Mutating a minibinder against a bacterial corrinoid adenosyltransferase

Target, corrinoid adenosyltransferase: MLCAVAKKRITRVYTKTGDAGETALIGGGRARKDSARVIAYGDVDELNSSLGAARAFCENPEILAIISEIQNDLFILGSDLASPPDVDAPRTGKARAEKLEKWIDRFLEDMESLKEFILPAGGSAGALLHISRSVCRRAERSAVTLLKKEKTGSDAVVYLNRLSDLLFVLARAANQNDGFNEVSVDFGKKP

Starting binder: MEFSEFLGEDYVSQARFILARALKDPDGEDREEIRRAAAVLSAHGNDRDRARVERVRARFLGR

Here is the predicted structure of the unmutated complex.
Amino acid sequence: MLCAVAKKRITRVYTKTGDAGETALIGGGRARKDSARVIAYGDVDELNSSLGAARAFCENPEILAIISEIQNDLFILGSDLASPPDVDAPRTGKARAEKLEKWIDRFLEDMESLKEFILPAGGSAGALLHISRSVCRRAERSAVTLLKKEKTGSDAVVYLNRLSDLLFVLARAANQNDGFNEVSVDFGKKP
Amino acid sequence: MEFSEFLGEDYVSQARFILARALKDPDGEDREEIRRAAAVLSAHGNDRDRARVERVRARFLGR
């Protein structure tokens, strides 16, 4: 008996109905791939992949540990968004967003206050974190659309809203760590 | 037309941090940057952001 070693994995493998532009929902339903639900968790999956790219260039151990926790959270958010309210699935909850707020506050202690708009740029880690921040903004929009249609995923929306602020802060922190100066937006004179 | 009036949704986080700083430490604030940040949050922010904009407008921009 191997009861102490392993538990059965719950992950679905694939569905052949996806080949016709449809995909299975967790819990056995079907939805078109462009439905609000599929778009929302698809955007969260892309966000998670973009963090995978950003971390590949990040050297700061504290930022790396935070990205790993965010990536696990996004797996939970993906499950939550993919699951109709009556399905027994992992759910986002409220506490995950509160942890993001604490990380924001921690990093703000060690950086200059933002006085003016800056270009989203920098070294490889900072620039890619800005891409992740932008993708996070899109994922939030998709989750809001789902929330309006299905009245579900409000905790995921709050999480994604807070996460884009954290990713901005982490991008600044990565650039500070890597010695890249921020460049202010030039609003220029009128033509 | 001023280009600054077209700052998009991607600038929401920056706008939040600019206004949070202005409310905490108002001395030496650039009114034009505060106006821009308020505009970004009015157009693209959530309900909490819009409530903050009303506080900022009353305090810094004149009503």

All structures and binding effects here are computed, and none is measured.

1. The first mutant changes binder Glu9 to Lys and Arg48 to Phe. Glu9 forms salt bridges with target Arg137 and Arg141, while Arg48 sits near target Arg162. The predicted verdict is greatly reduced binding, so the starting design remains the parent sequence. The mutant cannot be placed reliably on the target. Lysine facing arginines suggests charge repulsion, though Phe48 may share the blame.

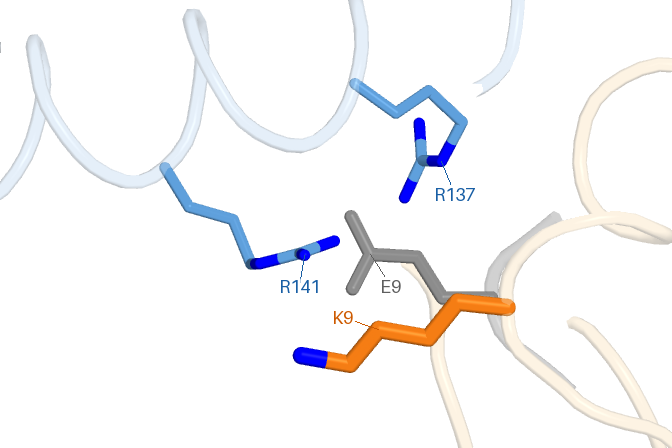
Binder Glu9 to Lys beside target Arg137 and Arg141, with the old side chain gray, the new one orange and target residues blue. Here and below, any dashes link polar atoms that lie close in one sampled model; a bond that most other predictions lack is treated as absent in the text.

2. Next come Arg16 to Gln and Ile18 to Met, in the binder's first helix. Arg16 salt-bridges target Asp165 and hydrogen-bonds to Asn161; Ile18 rests against target Leu114, Glu116 and Phe117. The mutant is annotated as affinity-lowering in the prediction and is dropped. Met18 keeps its neighbors and adds target Lys115, but Gln16 only grazes Asp165, making the lost charge pair the likelier cause.

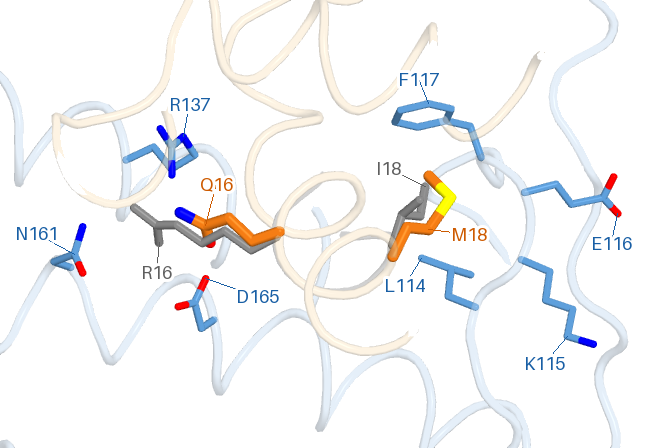
Arg16 to Gln and Ile18 to Met, with target Leu114 through Phe117, Asn161 and Asp165.

3. Binder Ser13 goes to Asn and Ala37 to Phe. Ser13 hydrogen-bonds to target Asp165 and the Ser164 backbone, and Ala37 touches target Phe117. These mutations leave the modelled hold looser than the parent sequence's and are discarded. Asn13 adds a hydrogen bond to target Arg133, and Phe37 reaches target Glu116. However, binder Gln14 and Ala15 lose packing, so the larger side chains may be nudging the helix away.

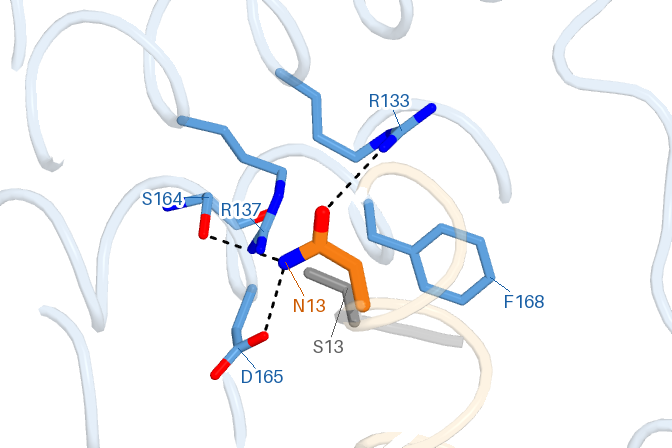
Ser13 to Asn among target Arg133, Ser164, Asp165 and Phe168.

4. This mutant pairs Val12 to Tyr with Arg16 to Gln. Binder Val12 leans on target Arg137, and Arg16 holds target Asp165 and Asn161. Think of the pair as a predicted downgrade to binding, which is not kept. Tyr12 takes over hydrogen bonding to Asn161, and Gln16 hydrogen-bonds to Asp165. Neutral partners apparently cannot replace the salt bridge, though neither mutation is tested alone.

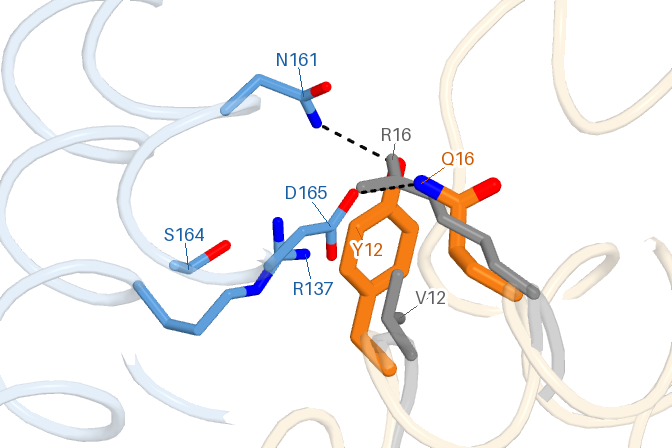
Val12 to Tyr and Arg16 to Gln near target Arg137, Asn161 and Asp165.

5. Binder Glu9, paired with target Arg137 and Arg141, changes to Asp. Glu33, in the second helix against target Glu116, changes to Gln. In silico, affinity improves, and this mutant becomes the parent sequence. Asp9 retains the salt bridges with a shorter side chain, while Gln33 still touches Glu116. Removing an acid beside another acid plausibly helps, but either mutation could be responsible.

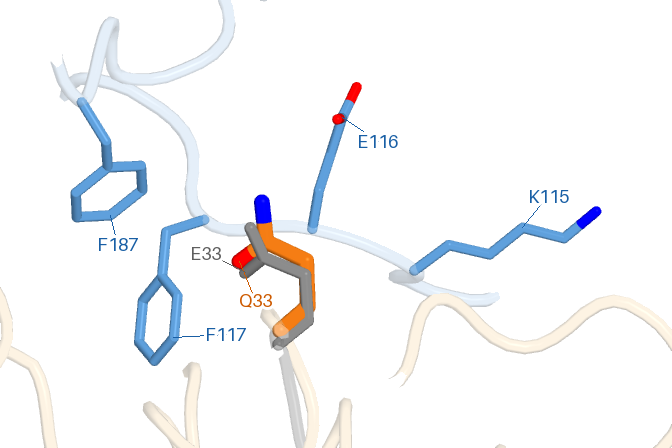
Glu33 to Gln beside target Lys115, Glu116 and Phe117.

6. The mutations are Ser13 to Pro and Asp30 to Ser. Binder Ser13 hydrogen-bonds to target Asp165 and touches Phe168; Asp30 has no lasting target partner. The computed verdict is sharply reduced binding, and the parent sequence stands. Pro13 meets only Phe168. Binder Asp9 loses target Arg141, and Asp10 trades target Arg133 for Arg137, so a disturbed acidic loop may explain the decline.

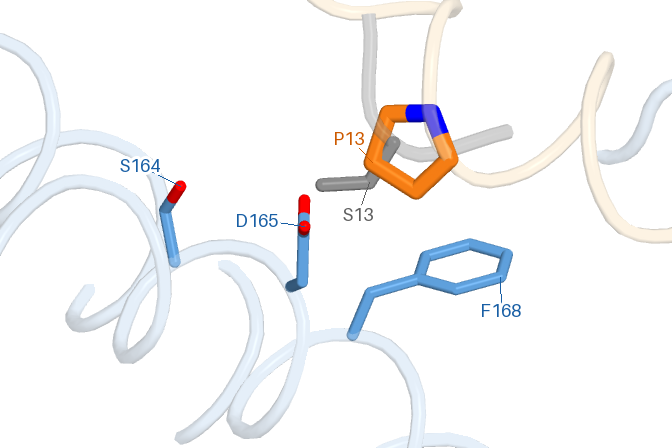
Ser13 to Pro facing target Ser164, Asp165 and Phe168.

7. Binder Arg16, the partner of target Asp165, becomes Pro. Phe17, nestled among target Ile104, Leu108, Leu114, Phe168 and Val169, becomes Leu. The prediction annotates this mutant as strongly affinity-lowering, and it is set aside. Pro16 makes no stable contact, and Leu17 reaches only Leu108, Leu114 and Phe168. Proline within a helix can distort it, and leucine probably underfills this hydrophobic pocket.

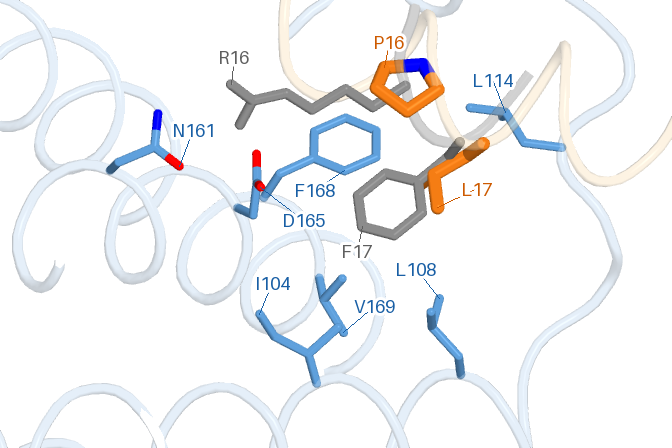
Arg16 to Pro and Phe17 to Leu, with target Ile104, Leu108, Asp165, Phe168 and Val169.

8. This mutant carries Arg21 to Asn and Glu29 to Ile. Binder Arg21 lies against target Ser113 and the similarly charged Lys115, while Glu29 has no regular contact. The predicted hold is tighter, making this the new parent sequence. Asn21 hydrogen-bonds to the target Leu114 backbone, Ile29 packs against Lys115, and binder Gln33 gains a hydrogen bond to the target Phe117 backbone. Relieved repulsion and closer fit probably both contribute.

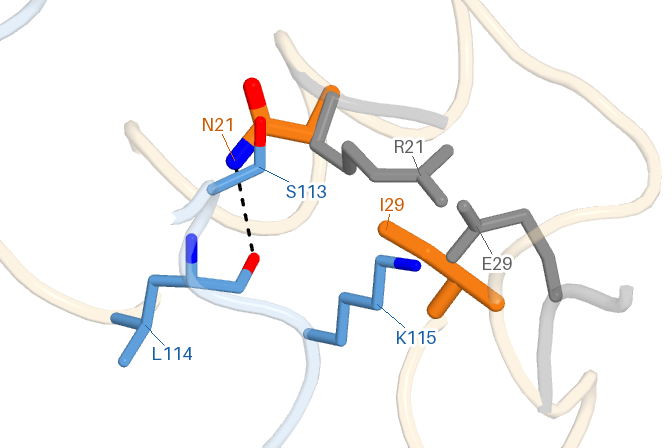
Arg21 to Asn and Glu29 to Ile along target Ser113, Leu114 and Lys115.

9. Binder Asp10 goes to Glu and Arg36 to Tyr. Asp10 salt-bridges target Arg133 and hydrogen-bonds to Ser134; Arg36 rests on target Phe117 and Phe187. Think of this mutant as a downgrade to modelled binding, leaving the parent sequence in place. Both new residues keep the old partners, so the contacts do not explain the loss.

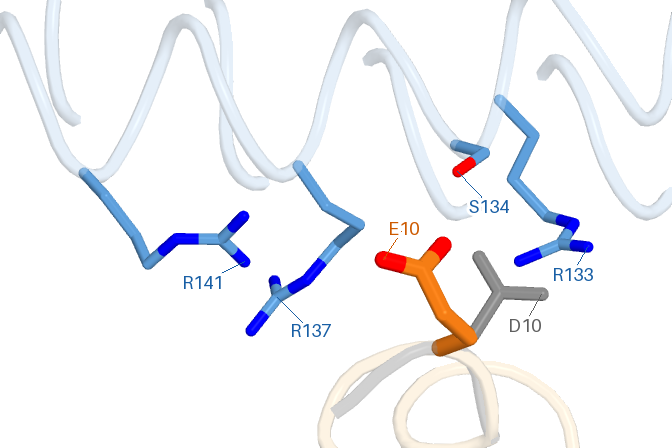
Asp10 to Glu near target Arg133 and Ser134.

10. Here the binder takes Gln14 to Trp, Arg16 to His, Ile29 to Val and Gln33 to Lys. Gln14 hydrogen-bonds to the target Ile118 backbone amid Leu114, Phe117 and Phe168. The others engage target Asp165, Lys115 and Glu116–Phe117, respectively. In silico, affinity declines steeply, and the mutant is rejected. The binder shifts, Trp14 touches only Phe117, and the other new residues lose steady contact. Tryptophan may be too bulky, but no single cause is isolated.

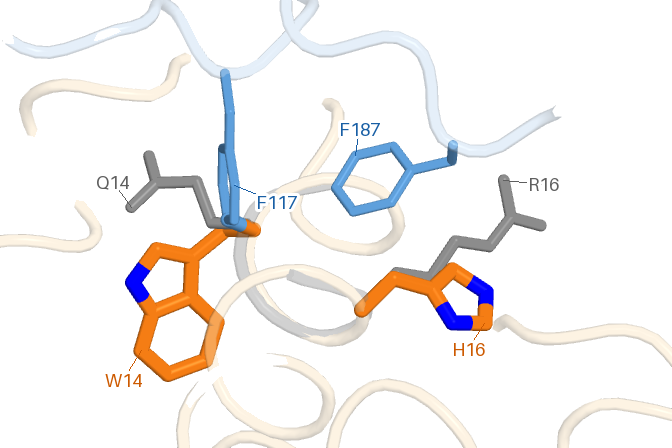
Gln14 to Trp and Arg16 to His with target Phe117 and Phe187, the old binder overlaid on the new pose.

11. Binder Val12, against target Arg137, changes to Glu, and Asn46, which skims target Asn161, changes to Thr. The predicted verdict is reduced binding, so neither is retained. Thr46 stays peripheral. Glu12 gains a salt bridge to Arg137 and a hydrogen bond to Asn161, while binder Arg16 loses its own bond to Asn161. The new acid may be competing with an existing network.

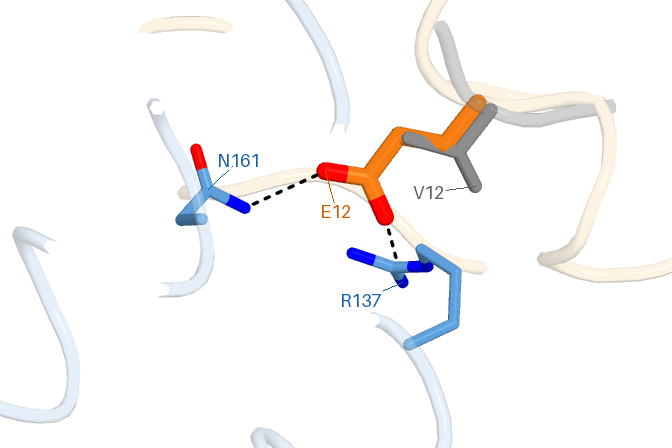
Val12 to Glu between target Arg137 and Asn161.

12. The mutations are Glu2 to Gln, Phe3 to Asn, Ser4 to Leu and Ile18 to Val. Of the binder's N-terminal residues changed here, only Phe3 touches the target, at Phe187; Ile18 covers target Leu114, Glu116 and Phe117. The mutant is annotated as roughly affinity-preserving in the model, and the parent sequence stays. Asn3 lets go of Phe187 and Val18 keeps only Leu114. Those lost contacts seem dispensable, or are offset as binder Ser13 bonds to the target Ser164 backbone.

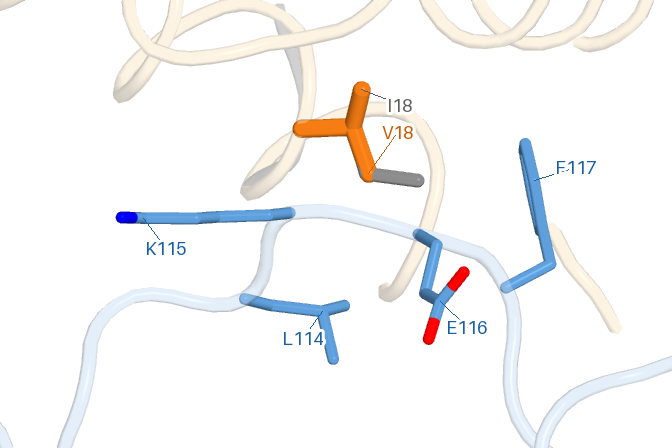
Ile18 to Val against target Leu114 through Phe117.

13. This mutant combines Phe6 to Gly, Gly8 to Ser, Ser13 to Pro and Ile18 to Leu. Binder Phe6 and Gly8 lack steady contacts, Ser13 bonds to target Asp165, and Ile18 lies on the target's Leu114–Phe117 loop. The computed hold is tighter, and all these mutations enter the parent sequence. Leu18 adds target Lys115, and Pro13 packs against target Arg137, Ser164, Asp165 and Phe168. Unlike in mutant 6, the binder's acidic loop keeps its partners. Proline can suit a helix's first turn, and the altered residues preceding it may help accommodate it.

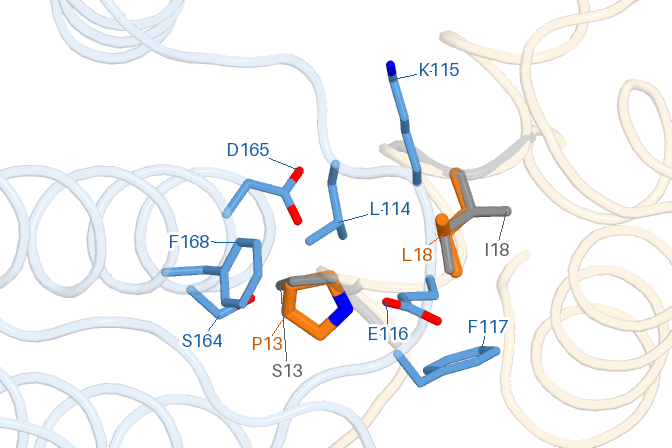
Ser13 to Pro and Ile18 to Leu, with target Leu114 through Phe117, Ser164, Asp165 and Phe168.

14. Binder Leu18, spanning target Leu114 through Phe117, becomes Ser, and Glu32, with no regular target partner, becomes Leu. Think of this as a major predicted downgrade to binding, which is not carried forward. Leu32 finds no partner, Ser18 hardly reaches Phe117, and binder Asn21 and Ile29 lose their earlier contacts with that loop. Since valine is tolerated in mutant 12, position 18 seems to need nonpolar character more than a particular size.

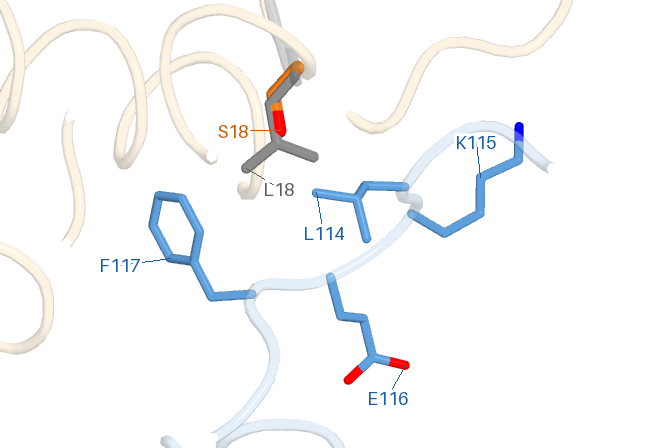
Leu18 to Ser opposite target Leu114 through Phe117.

15. The binder receives Tyr11 to Arg, Asn21 to Gly, Ile29 to Phe and Arg36 to Glu. Tyr11 and Arg36 touch target Phe117, Arg36 also meets target Phe187, Asn21 bonds to the target Leu114 backbone, and Ile29 touches target Lys115. In silico, affinity falls far below the parent sequence's, and the mutant is dropped. Arg11, Phe29 and Glu36 keep their neighbors, but Gly21 loses the hydrogen bond and binder Leu7 leaves Phe117 and Phe187. Those losses, or glycine loosening the helix, could be responsible.

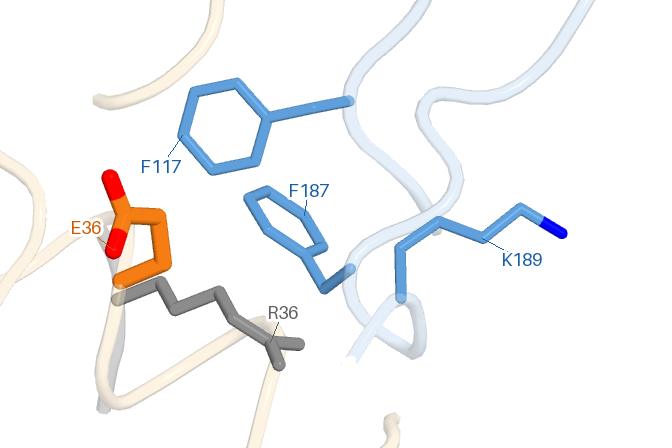
Arg36 to Glu near target Phe117, Phe187 and Lys189.

16. Binder Glu5, which brushes target Phe187, goes to Trp, and Ile29, against target Lys115, goes to Phe. The modelled verdict is reduced binding, and the parent sequence is unchanged. Trp5 makes no lasting contact and Phe29 still meets Lys115, so the contacts offer no clear reason.

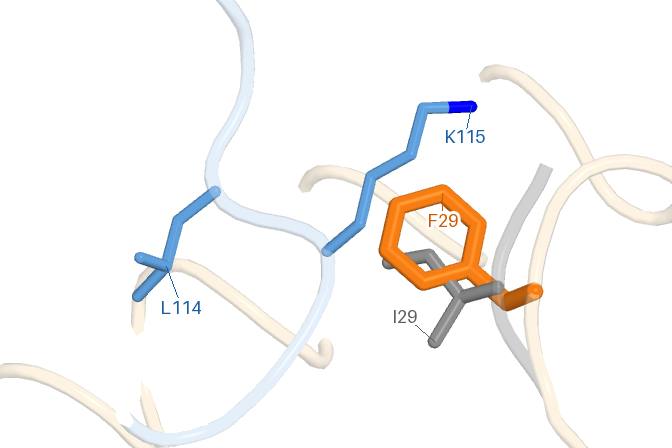
Ile29 to Phe beside target Leu114 and Lys115.

The best design is mutant 13, which also inherits the mutations of mutants 5 and 8. It has a confidently modelled interface and is predicted to bind far better than the starting design.

Final binder: MEFSEGLSDDYVPQARFLLANALKDPDGIDREQIRRAAAVLSAHGNDRDRARVERVRARFLGR

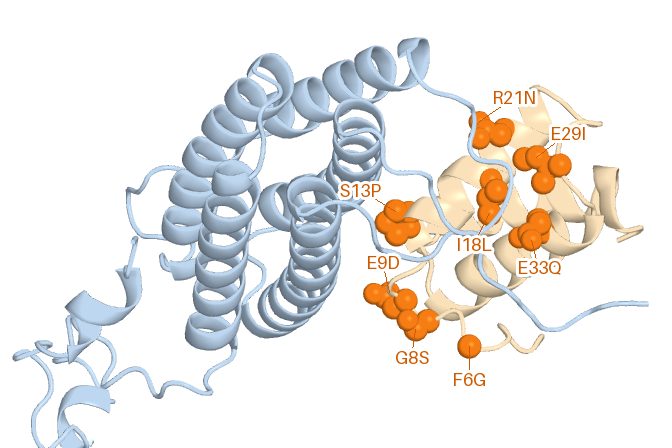
The final complex, with the target pale blue, the binder pale orange and side chains that differ from the start as orange spheres.

The predictions favor binder acids at positions 9 and 10, both aspartate in the best design, facing target Arg133, Arg137 and Arg141. In the first helix they favor Gln14 against the target Ile118 backbone, Arg16 paired with target Asp165, and Phe17 in the target's hydrophobic pocket. Pro13 fits only in some sequence contexts. Along the target's Leu114–Phe117 loop, they favor nonpolar side chains at binder positions 18 and 29, such as Leu and Ile, and neutral amides at 21 and 33, with Leu7, Tyr11 and Arg36 around target Phe117.

They disfavor lysine at binder position 9, replacing Arg16, shrinking Phe17, a small polar residue at 18, and extra bulk at 12, 14 or 29. Because every mutant combines mutations, these preferences for individual positions remain inferences.